Designing a minibinder against a sigma-70 factor

The target is an RNA polymerase sigma-70 factor from Bacteroidota.

Target sequence: MSQSFVSQKYSMKDGSNDLIEKLRQGNEAAYISLFNDYYSLLCAYSRRYVGRKDIAEEIVSETFFNLWNNRKKLGSVSSIKAYLFKAVANNSLQYLRKLKSEKKIEDYFSSTDGSNIGFKEVAENLTEQSLLVQELSIRIEDAVNQLPPQQQTVFRLKRFEGKTNKEIADEMGIAVKTVEMHLSKAMLSLRNDLKDYLPAFLLFLLLK

Starting minibinder: NKEDLKEIAEADLNIIARMVRKNGNSEEAQKLVRDLRIIVDILGPEDDDDEDEEEFVALIRALKRIIRKLAEAEEQ

Predicted structure:
Amino acid sequence: MSQSFVSQKYSMKDGSNDLIEKLRQGNEAAYISLFNDYYSLLCAYSRRYVGRKDIAEEIVSETFFNLWNNRKKLGSVSSIKAYLFKAVANNSLQYLRKLKSEKKIEDYFSSTDGSNIGFKEVAENLTEQSLLVQELSIRIEDAVNQLPPQQQTVFRLKRFEGKTNKEIADEMGIAVKTVEMHLSKAMLSLRNDLKDYLPAFLLFLLLK
Amino acid sequence: NKEDLKEIAEADLNIIARMVRKNGNSEEAQKLVRDLRIIVDILGPEDDDDEDEEEFVALIRALKRIIRKLAEAEEQ
Repeated sequence: MSQSFVSQKYSMKDGSNDLIEKLRQGNEAAYISLFNDYYSLLCAYSRRYVGRKDIAEEIVSETFFNLWNNRKKLGSVSSIKAYLFKAVANNSLQYLRKLKSEKKIEDYFSSTDGSNIGFKEVAENLTEQSLLVQELSIRIEDAVNQLPPQQQTVFRLKRFEGKTNKEIADEMGIAVKTVEMHLSKAMLSLRNDLKDYLPAFLLFLLLK
Repeated sequence: NKEDLKEIAEADLNIIARMVRKNGNSEEAQKLVRDLRIIVDILGPEDDDDEDEEEFVALIRALKRIIRKLAEAEEQ
């Protein structure tokens, strides 16, 4: 729904290159139309990161303010939708990093030694400090929890415990073909539930 | 095509998993690998939507970036 909604709305409201040129030229009507079309969606998107409506609204308002002030630099932008989501997500993550950094400074003084290995720190930074990666992990767990019971069991045994289809079939007392059917249905359900989050998540990974 | 892209993504993911195992195999790194494998699986080729293909390309770029960052960290 959300992926289809965004694609449909984007197709119906603008040709990306035409809109970008109007913005570069200072067309206030184009800016206002863009604001009206995307403000609520971007706030909902930011709220998933920051958890508070007022903070999300501040972030999105600042994003639009900066878009207008830097409009002459949009020539390198190929999609205003991608630009806006990227900017809102970056600003949302910066807000959360500031909160986490303040808390982490206290933890840092209690746990620092000289023995950190670079690989472990990088891996931990990709998983623990990136709230977008944490949000995806939470969304995966929520989607799995909503699966029908047998699909959920098969999925967890397969993907979380690493069991083969044959091992799962033996454990559950069902046919291997039934395990395959449950996995197929589970993956389709997860794809539909997570499809709305993946484009922004992947874009963020590429930007970092 | 998407089957070729999925094979590339799985190969890249296997590289990441191998690097994680060689470098302490922390619970955090294992969770990252697990989540990335789920993403690779749900972006599978069952739909021939061009939009899904672009998501696969973005995923592969992200996986290669992760490999590069991990390789750089190993040199330290």

All structures and binding effects here are computed predictions, not experimental measurements.

Is methionine in place of the binder's Leu59 predicted to hurt or help binding?

Prediction: It hurts. Leu59, on the binder's third helix, rests against target Leu202, and with methionine the model cannot place the binder reliably. Both side chains are hydrophobic, so the branched, less flexible leucine may simply fit better. The starting design remains the reference, the best design so far, on which each new one is built and against which it is judged.

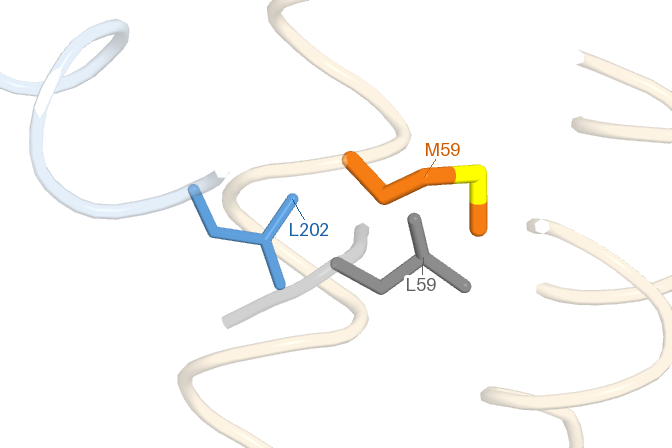
Methionine in place of Leu59 beside target Leu202, with the old side chain gray, the new one orange and target residues blue. In every panel, a dashed line is a polar contact in that particular model; the discussion ignores those that don't recur across predictions.

Is the design with serine in place of Ile42 and phenylalanine in place of Lys69 expected to be a stronger binder?

Prediction: No, it is weaker. Ile42, on the binder's second helix, nestles among target Met187, Leu190, Arg191, Leu194 and Leu198, while binder Lys69 hydrogen-bonds to the backbone of target Lys208. The new design has no dependable binding position. Serine offers little to a greasy patch, and a phenylalanine side chain cannot make that hydrogen bond, so either could be responsible.

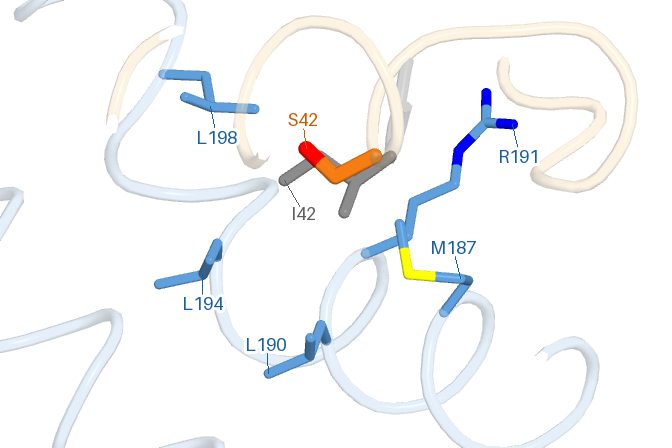
Serine in place of Ile42, overlaid on the earlier pose, with target Met187, Leu190, Arg191, Leu194 and Leu198.

With isoleucine in place of Asn23 and aspartate in place of Glu51, does predicted binding go down?

Prediction: No, it holds about steady. In a binder loop, Asn23 lies against target Phe119, which isoleucine only grazes. On the third helix, Glu51 brushes target Gln3, and the shorter aspartate finds no lasting partner. The binder shifts, losing its Ile39 contact with target Phe201 and its Lys69 hydrogen bond, at little apparent cost. Neither mutation is kept.

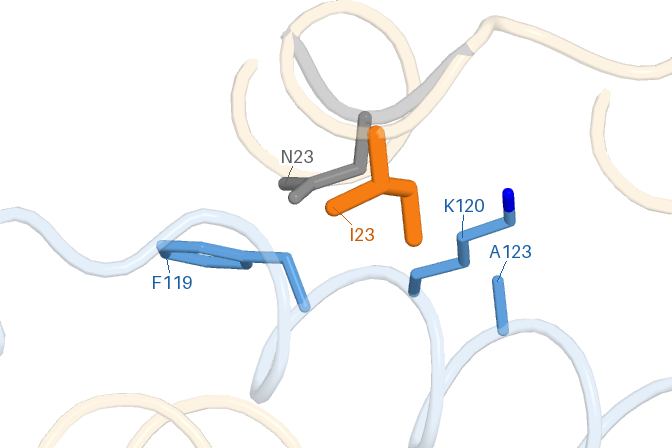
Isoleucine in place of Asn23, with the old binder overlaid on the new pose, near target Phe119, Lys120 and Ala123.

Is modelled binding better with aspartate in place of Ile38 and tryptophan in place of Ile42, or not?

Prediction: It is worse. Binder Ile38 sits one helical turn from Ile42 and covers target Ile140 and Phe155. With both replaced, no convincing complex emerges. Aspartate would bring a charge onto a nonpolar surface and tryptophan may be too bulky for the patch around target Leu190, but their effects cannot be separated.

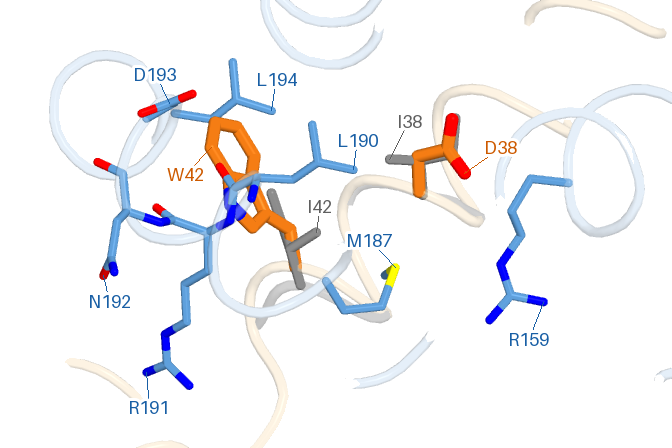
Tryptophan in place of Ile42 and aspartate in place of Ile38, overlaid on the earlier pose, near target Arg159, Met187, Leu190, Arg191 and Leu194.

What verdict does the model give lysine in place of Arg65?

Prediction: Neutral; binding is roughly flat. From the binder's third helix, Arg65 hydrogen-bonds to the backbone of target Leu206 and Lys208. In a shifted pose, lysine still touches both but bonds only to Leu206. Another long, positive side chain seems able to do most of the job. The reference keeps arginine.

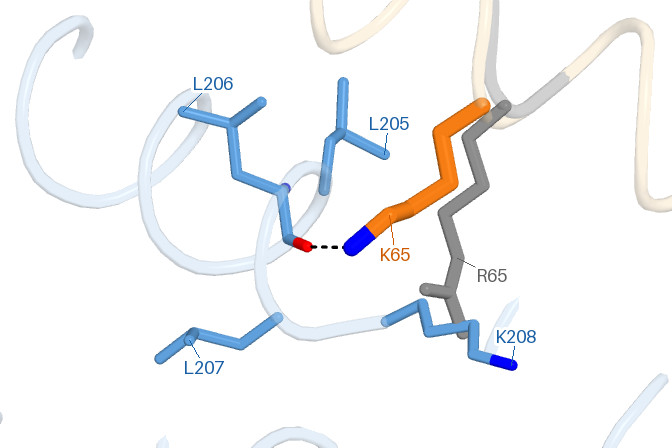
Lysine in place of Arg65, with target Leu205, Leu206, Leu207 and Lys208.

Is valine in place of Ile39 expected to hurt or help binding?

Prediction: It helps. Ile39, on the binder's second helix, meets target Leu136, Leu198 and Phe201. Valine, one carbon smaller, keeps both leucines and lets go of Phe201. A lost contact does not itself explain a gain, though the smaller side chain may let the helix sit more comfortably. This design becomes the reference.

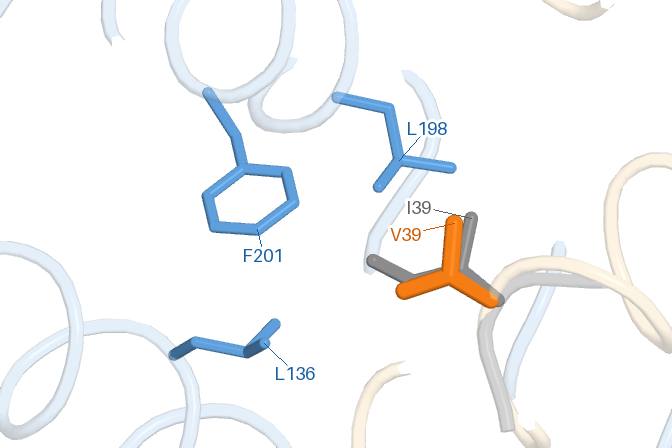
Valine in place of Ile39, with target Leu136, Leu198 and Phe201.

Is the design with glutamine in place of Asp35 predicted to bind more strongly?

Prediction: No, it is far weaker. In the reference, the second helix holds Asp35 against target Leu136 and Ile140. With glutamine, the binder's placement becomes uncertain. The extra length or the missing charge could matter, but Asp35 shows no salt bridge to the target, and its contacts do not explain so large a loss.

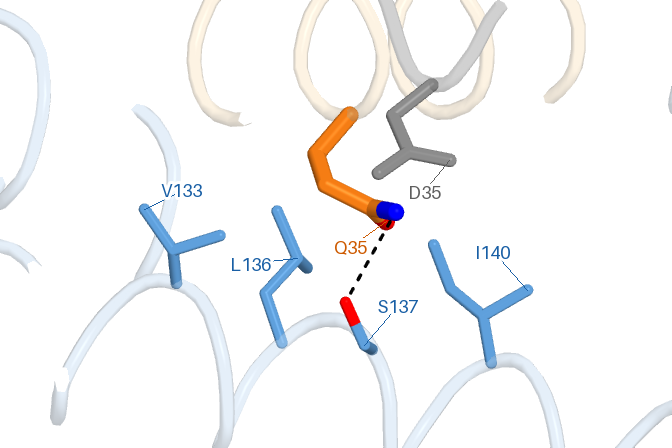
Glutamine in place of Asp35, with target Val133, Leu136, Ser137 and Ile140.

If the binder takes glutamine in place of Arg34 and phenylalanine in place of Leu59, does computed binding go down?

Prediction: Yes, it drops. Binder Arg34 leans on target Phe160, and binder Leu59 on target Leu202. The mutated design yields no trustworthy pose. Glutamine lacks the flat, charged group that suits arginine to an aromatic ring, and phenylalanine may crowd a position where methionine already fares poorly. Either or both could account for the drop.

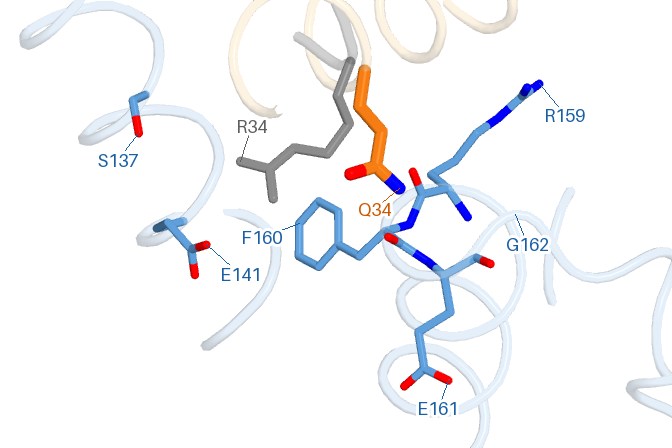
Glutamine in place of Arg34, overlaid on the earlier pose, near target Ser137, Glu141, Arg159 and Phe160.

Is predicted binding better with glutamine in place of Lys31, or not?

Prediction: It is much worse. Lys31 reaches from the binder's second helix to hydrogen-bond with target Ser137, and after the mutation the model finds no reliable complex. Glutamine can form hydrogen bonds too, which suggests that lysine's reach or positive charge is what counts here.

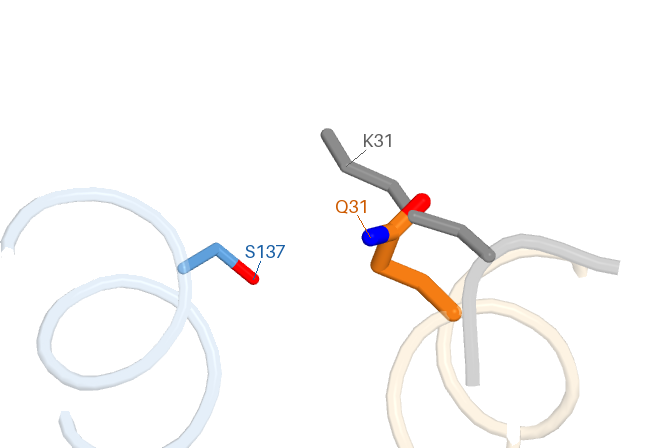
Glutamine in place of Lys31, with target Ser137.

What is the computed verdict on serine in place of Glu28 together with leucine in place of Pro45?

Prediction: Very favorable; binding goes up sharply. Glu28, early in the binder's second helix, has no consistent partner, whereas serine tucks against target Thr127 and Glu128 and hydrogen-bonds to the latter. Removing a negative charge near that glutamate may also help. In the loop after the helix, Pro45 only skims target Arg191, while leucine lies across Met187, Leu188 and Arg191, extending the hydrophobic contact.

The binder also shifts, and its Asp47 gains a salt bridge to target Arg191. Both mutations add contacts, so neither can take sole credit. They join Val39 in the new reference.

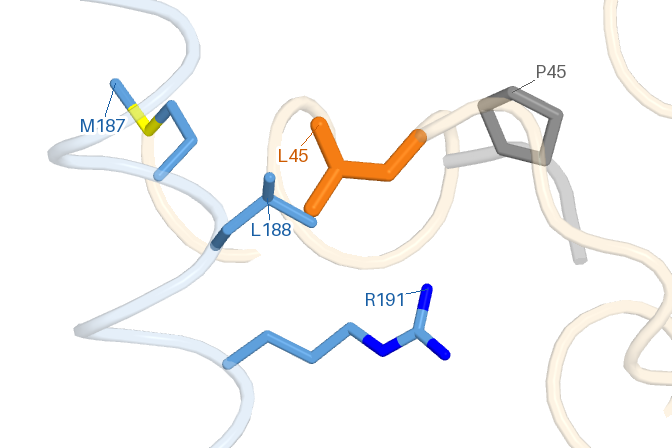
Leucine in place of Pro45, with target Met187, Leu188 and Arg191.

Does glutamate in place of Ala58 hurt or help modelled binding?

Prediction: Neither. Ala58, on the binder's third helix, is just within reach of target Leu202 and Leu206, and the longer glutamate makes fuller contact with Leu206. As the pose adjusts, binder Lys69 gains a hydrogen bond to the backbone of target Lys208, while binder Arg34 parts from target Arg159. These changes may roughly cancel, and alanine stays.

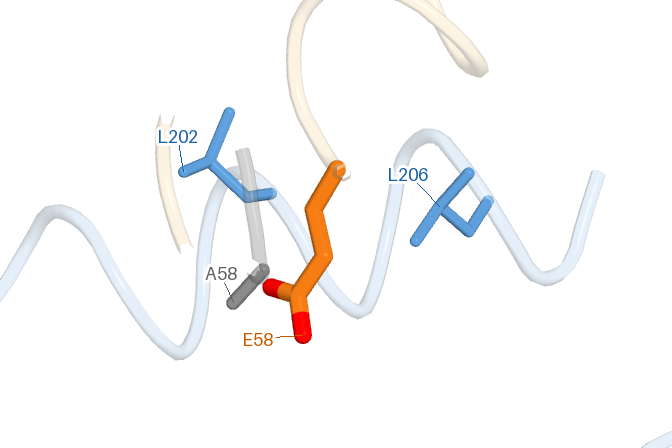
Glutamate in place of Ala58, with target Leu202 and Leu206.

Is the design with leucine in place of Val39 and glutamate in place of Ile42 a stronger binder in the model?

Prediction: No, it is much weaker. In the reference, Val39 touches target Leu136 and Leu198, and Ile42 touches target Leu190 and Arg191. The new design cannot be placed with confidence. Glutamate might seem a natural partner for Arg191, but the surrounding hydrophobic residues probably make a charge costly. Leucine also restores bulk where trimming it helps, so the cause remains open.

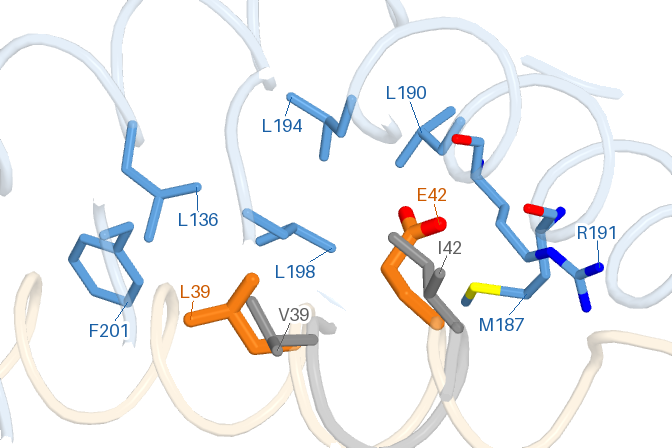
Glutamate in place of Ile42 and leucine in place of Val39, overlaid on the earlier pose, near target Leu136, Leu190, Arg191 and Leu198.

With tryptophan in place of Arg34 and valine in place of Ile38, is binding expected to go down?

Prediction: Yes, it falls. Binder Arg34 lies along target Arg159 and Phe160, but tryptophan makes no stable contact despite its size. Valine keeps Ile38's hold on target Ile140 and Phe155 but no longer reaches Arg159. The shifted binder gains the Lys69 hydrogen bond, apparently too little to offset what both positions lose around target Arg159.

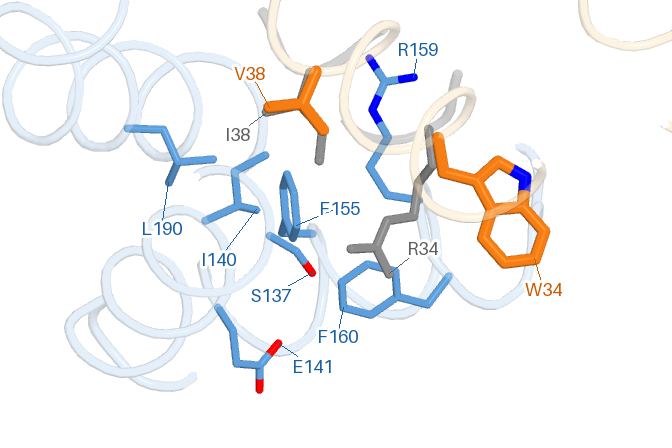
Valine in place of Ile38 and tryptophan in place of Arg34, near target Ile140, Phe155, Arg159 and Phe160.

Is computed binding better with methionine in place of Ala29, or not?

Prediction: Better, yes. Ala29, on the binder's second helix, scarcely reaches target Ala123 and Thr127. Methionine settles against both, probably filling space that alanine leaves empty. The pose moves, gaining the Lys69 hydrogen bond and losing the contact between binder Arg34 and target Arg159. The same trade brings no benefit with glutamate at position 58, which points to methionine's own packing as the source of the gain. Met29 is carried into the reference.

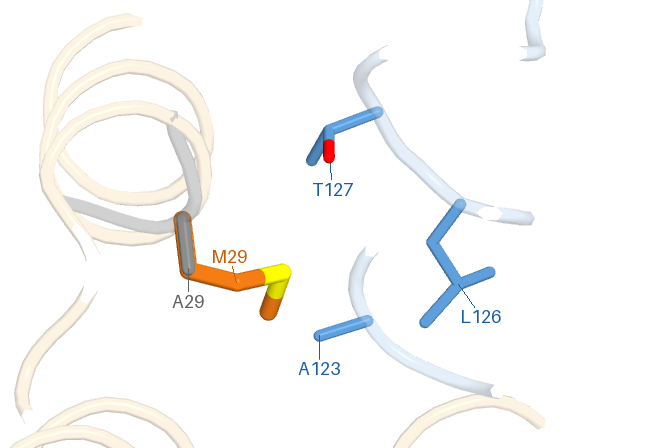
Methionine in place of Ala29, with the old binder overlaid on the new pose, near target Ala123, Leu126 and Thr127.

How does the model judge glutamate in place of Ala58 combined with lysine in place of Ala62?

Prediction: Very unfavorable; binding falls steeply. Binder Ala62 sits against target Leu205 and Leu206. Lysine retains only Leu206, and Glu58 finds no regular partner. The binder moves, and although its Leu45 gains a backbone hydrogen bond to target Arg191, its Met19 loses target Phe119 and its Ser28 loses target Thr127. Since Glu58 alone is neutral in an earlier reference, the likelier cause is the long, charged lysine, alone or in combination with it.

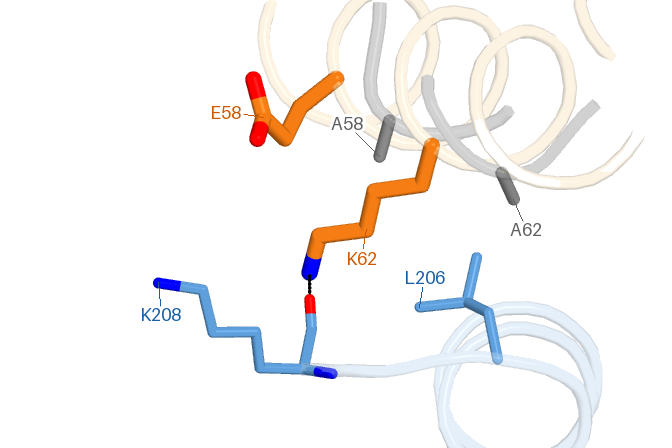
Lysine in place of Ala62 and glutamate in place of Ala58, with the old binder overlaid on the new pose, near target Leu206 and Lys208.

Is glutamine in place of Ile66 predicted to hurt or help binding?

Prediction: It hurts badly. Ile66, on the binder's third helix, bridges target Leu126 and Leu205. With glutamine, no well-defined binding position remains. A polar amide between two leucines would probably give up its hydrogen bonds to water with little in return.

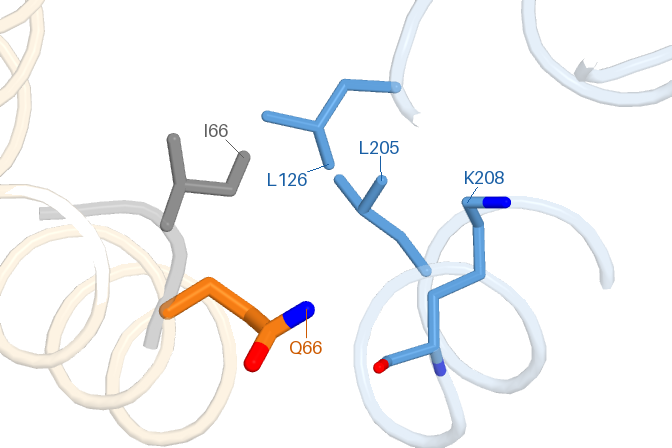
Glutamine in place of Ile66, overlaid on the earlier pose, with target Leu126, Leu205 and Lys208.

The best design overall carries serine in place of Glu28, methionine in place of Ala29, valine in place of Ile39 and leucine in place of Pro45. It is predicted to bind far better than the starting design, with a confidently modelled interface.

Final minibinder: NKEDLKEIAEADLNIIARMVRKNGNSESMQKLVRDLRIVVDILGLEDDDDEDEEEFVALIRALKRIIRKLAEAEEQ

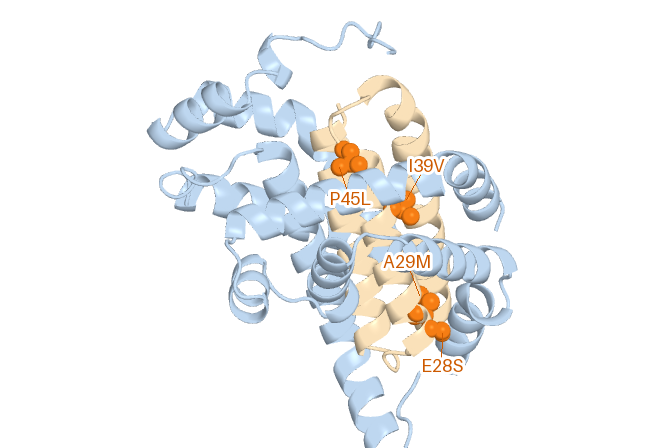
The whole final complex, with the target pale blue, the binder pale orange and side chains that differ from the start as orange spheres.

The predictions favor a binder whose second and third helices present a closely fitted, largely hydrophobic face. On the second helix, that means Ile38 against target Ile140 and Phe155, a compact valine at 39 against target Leu136 and Leu198, and Ile42 against target Leu190 and Arg191. On the third, it means leucine at 59, probably a small residue at 62, and isoleucine at 66, together covering target Leu126, Leu202, Leu205 and Leu206. The predictions also reward added contact at the ends of the second helix, through methionine at 29 and the pairing of serine at 28 with leucine at 45.

Among polar residues, the favored binder keeps Lys31 for target Ser137, Asp35 a turn further on, and probably Arg34 for target Phe160. Its Asp41 pairs with target Arg159, and its Asp47 and Asp52 with target Arg191, though these salt bridges go untested. Either arginine or lysine serves at 65. The changes to avoid are glutamine at 31, 35 or 66 and methionine at 59. Paired mutations also argue, less directly, against polar or charged residues at 38 and 42, and against extra bulk at 42, 59 and 62.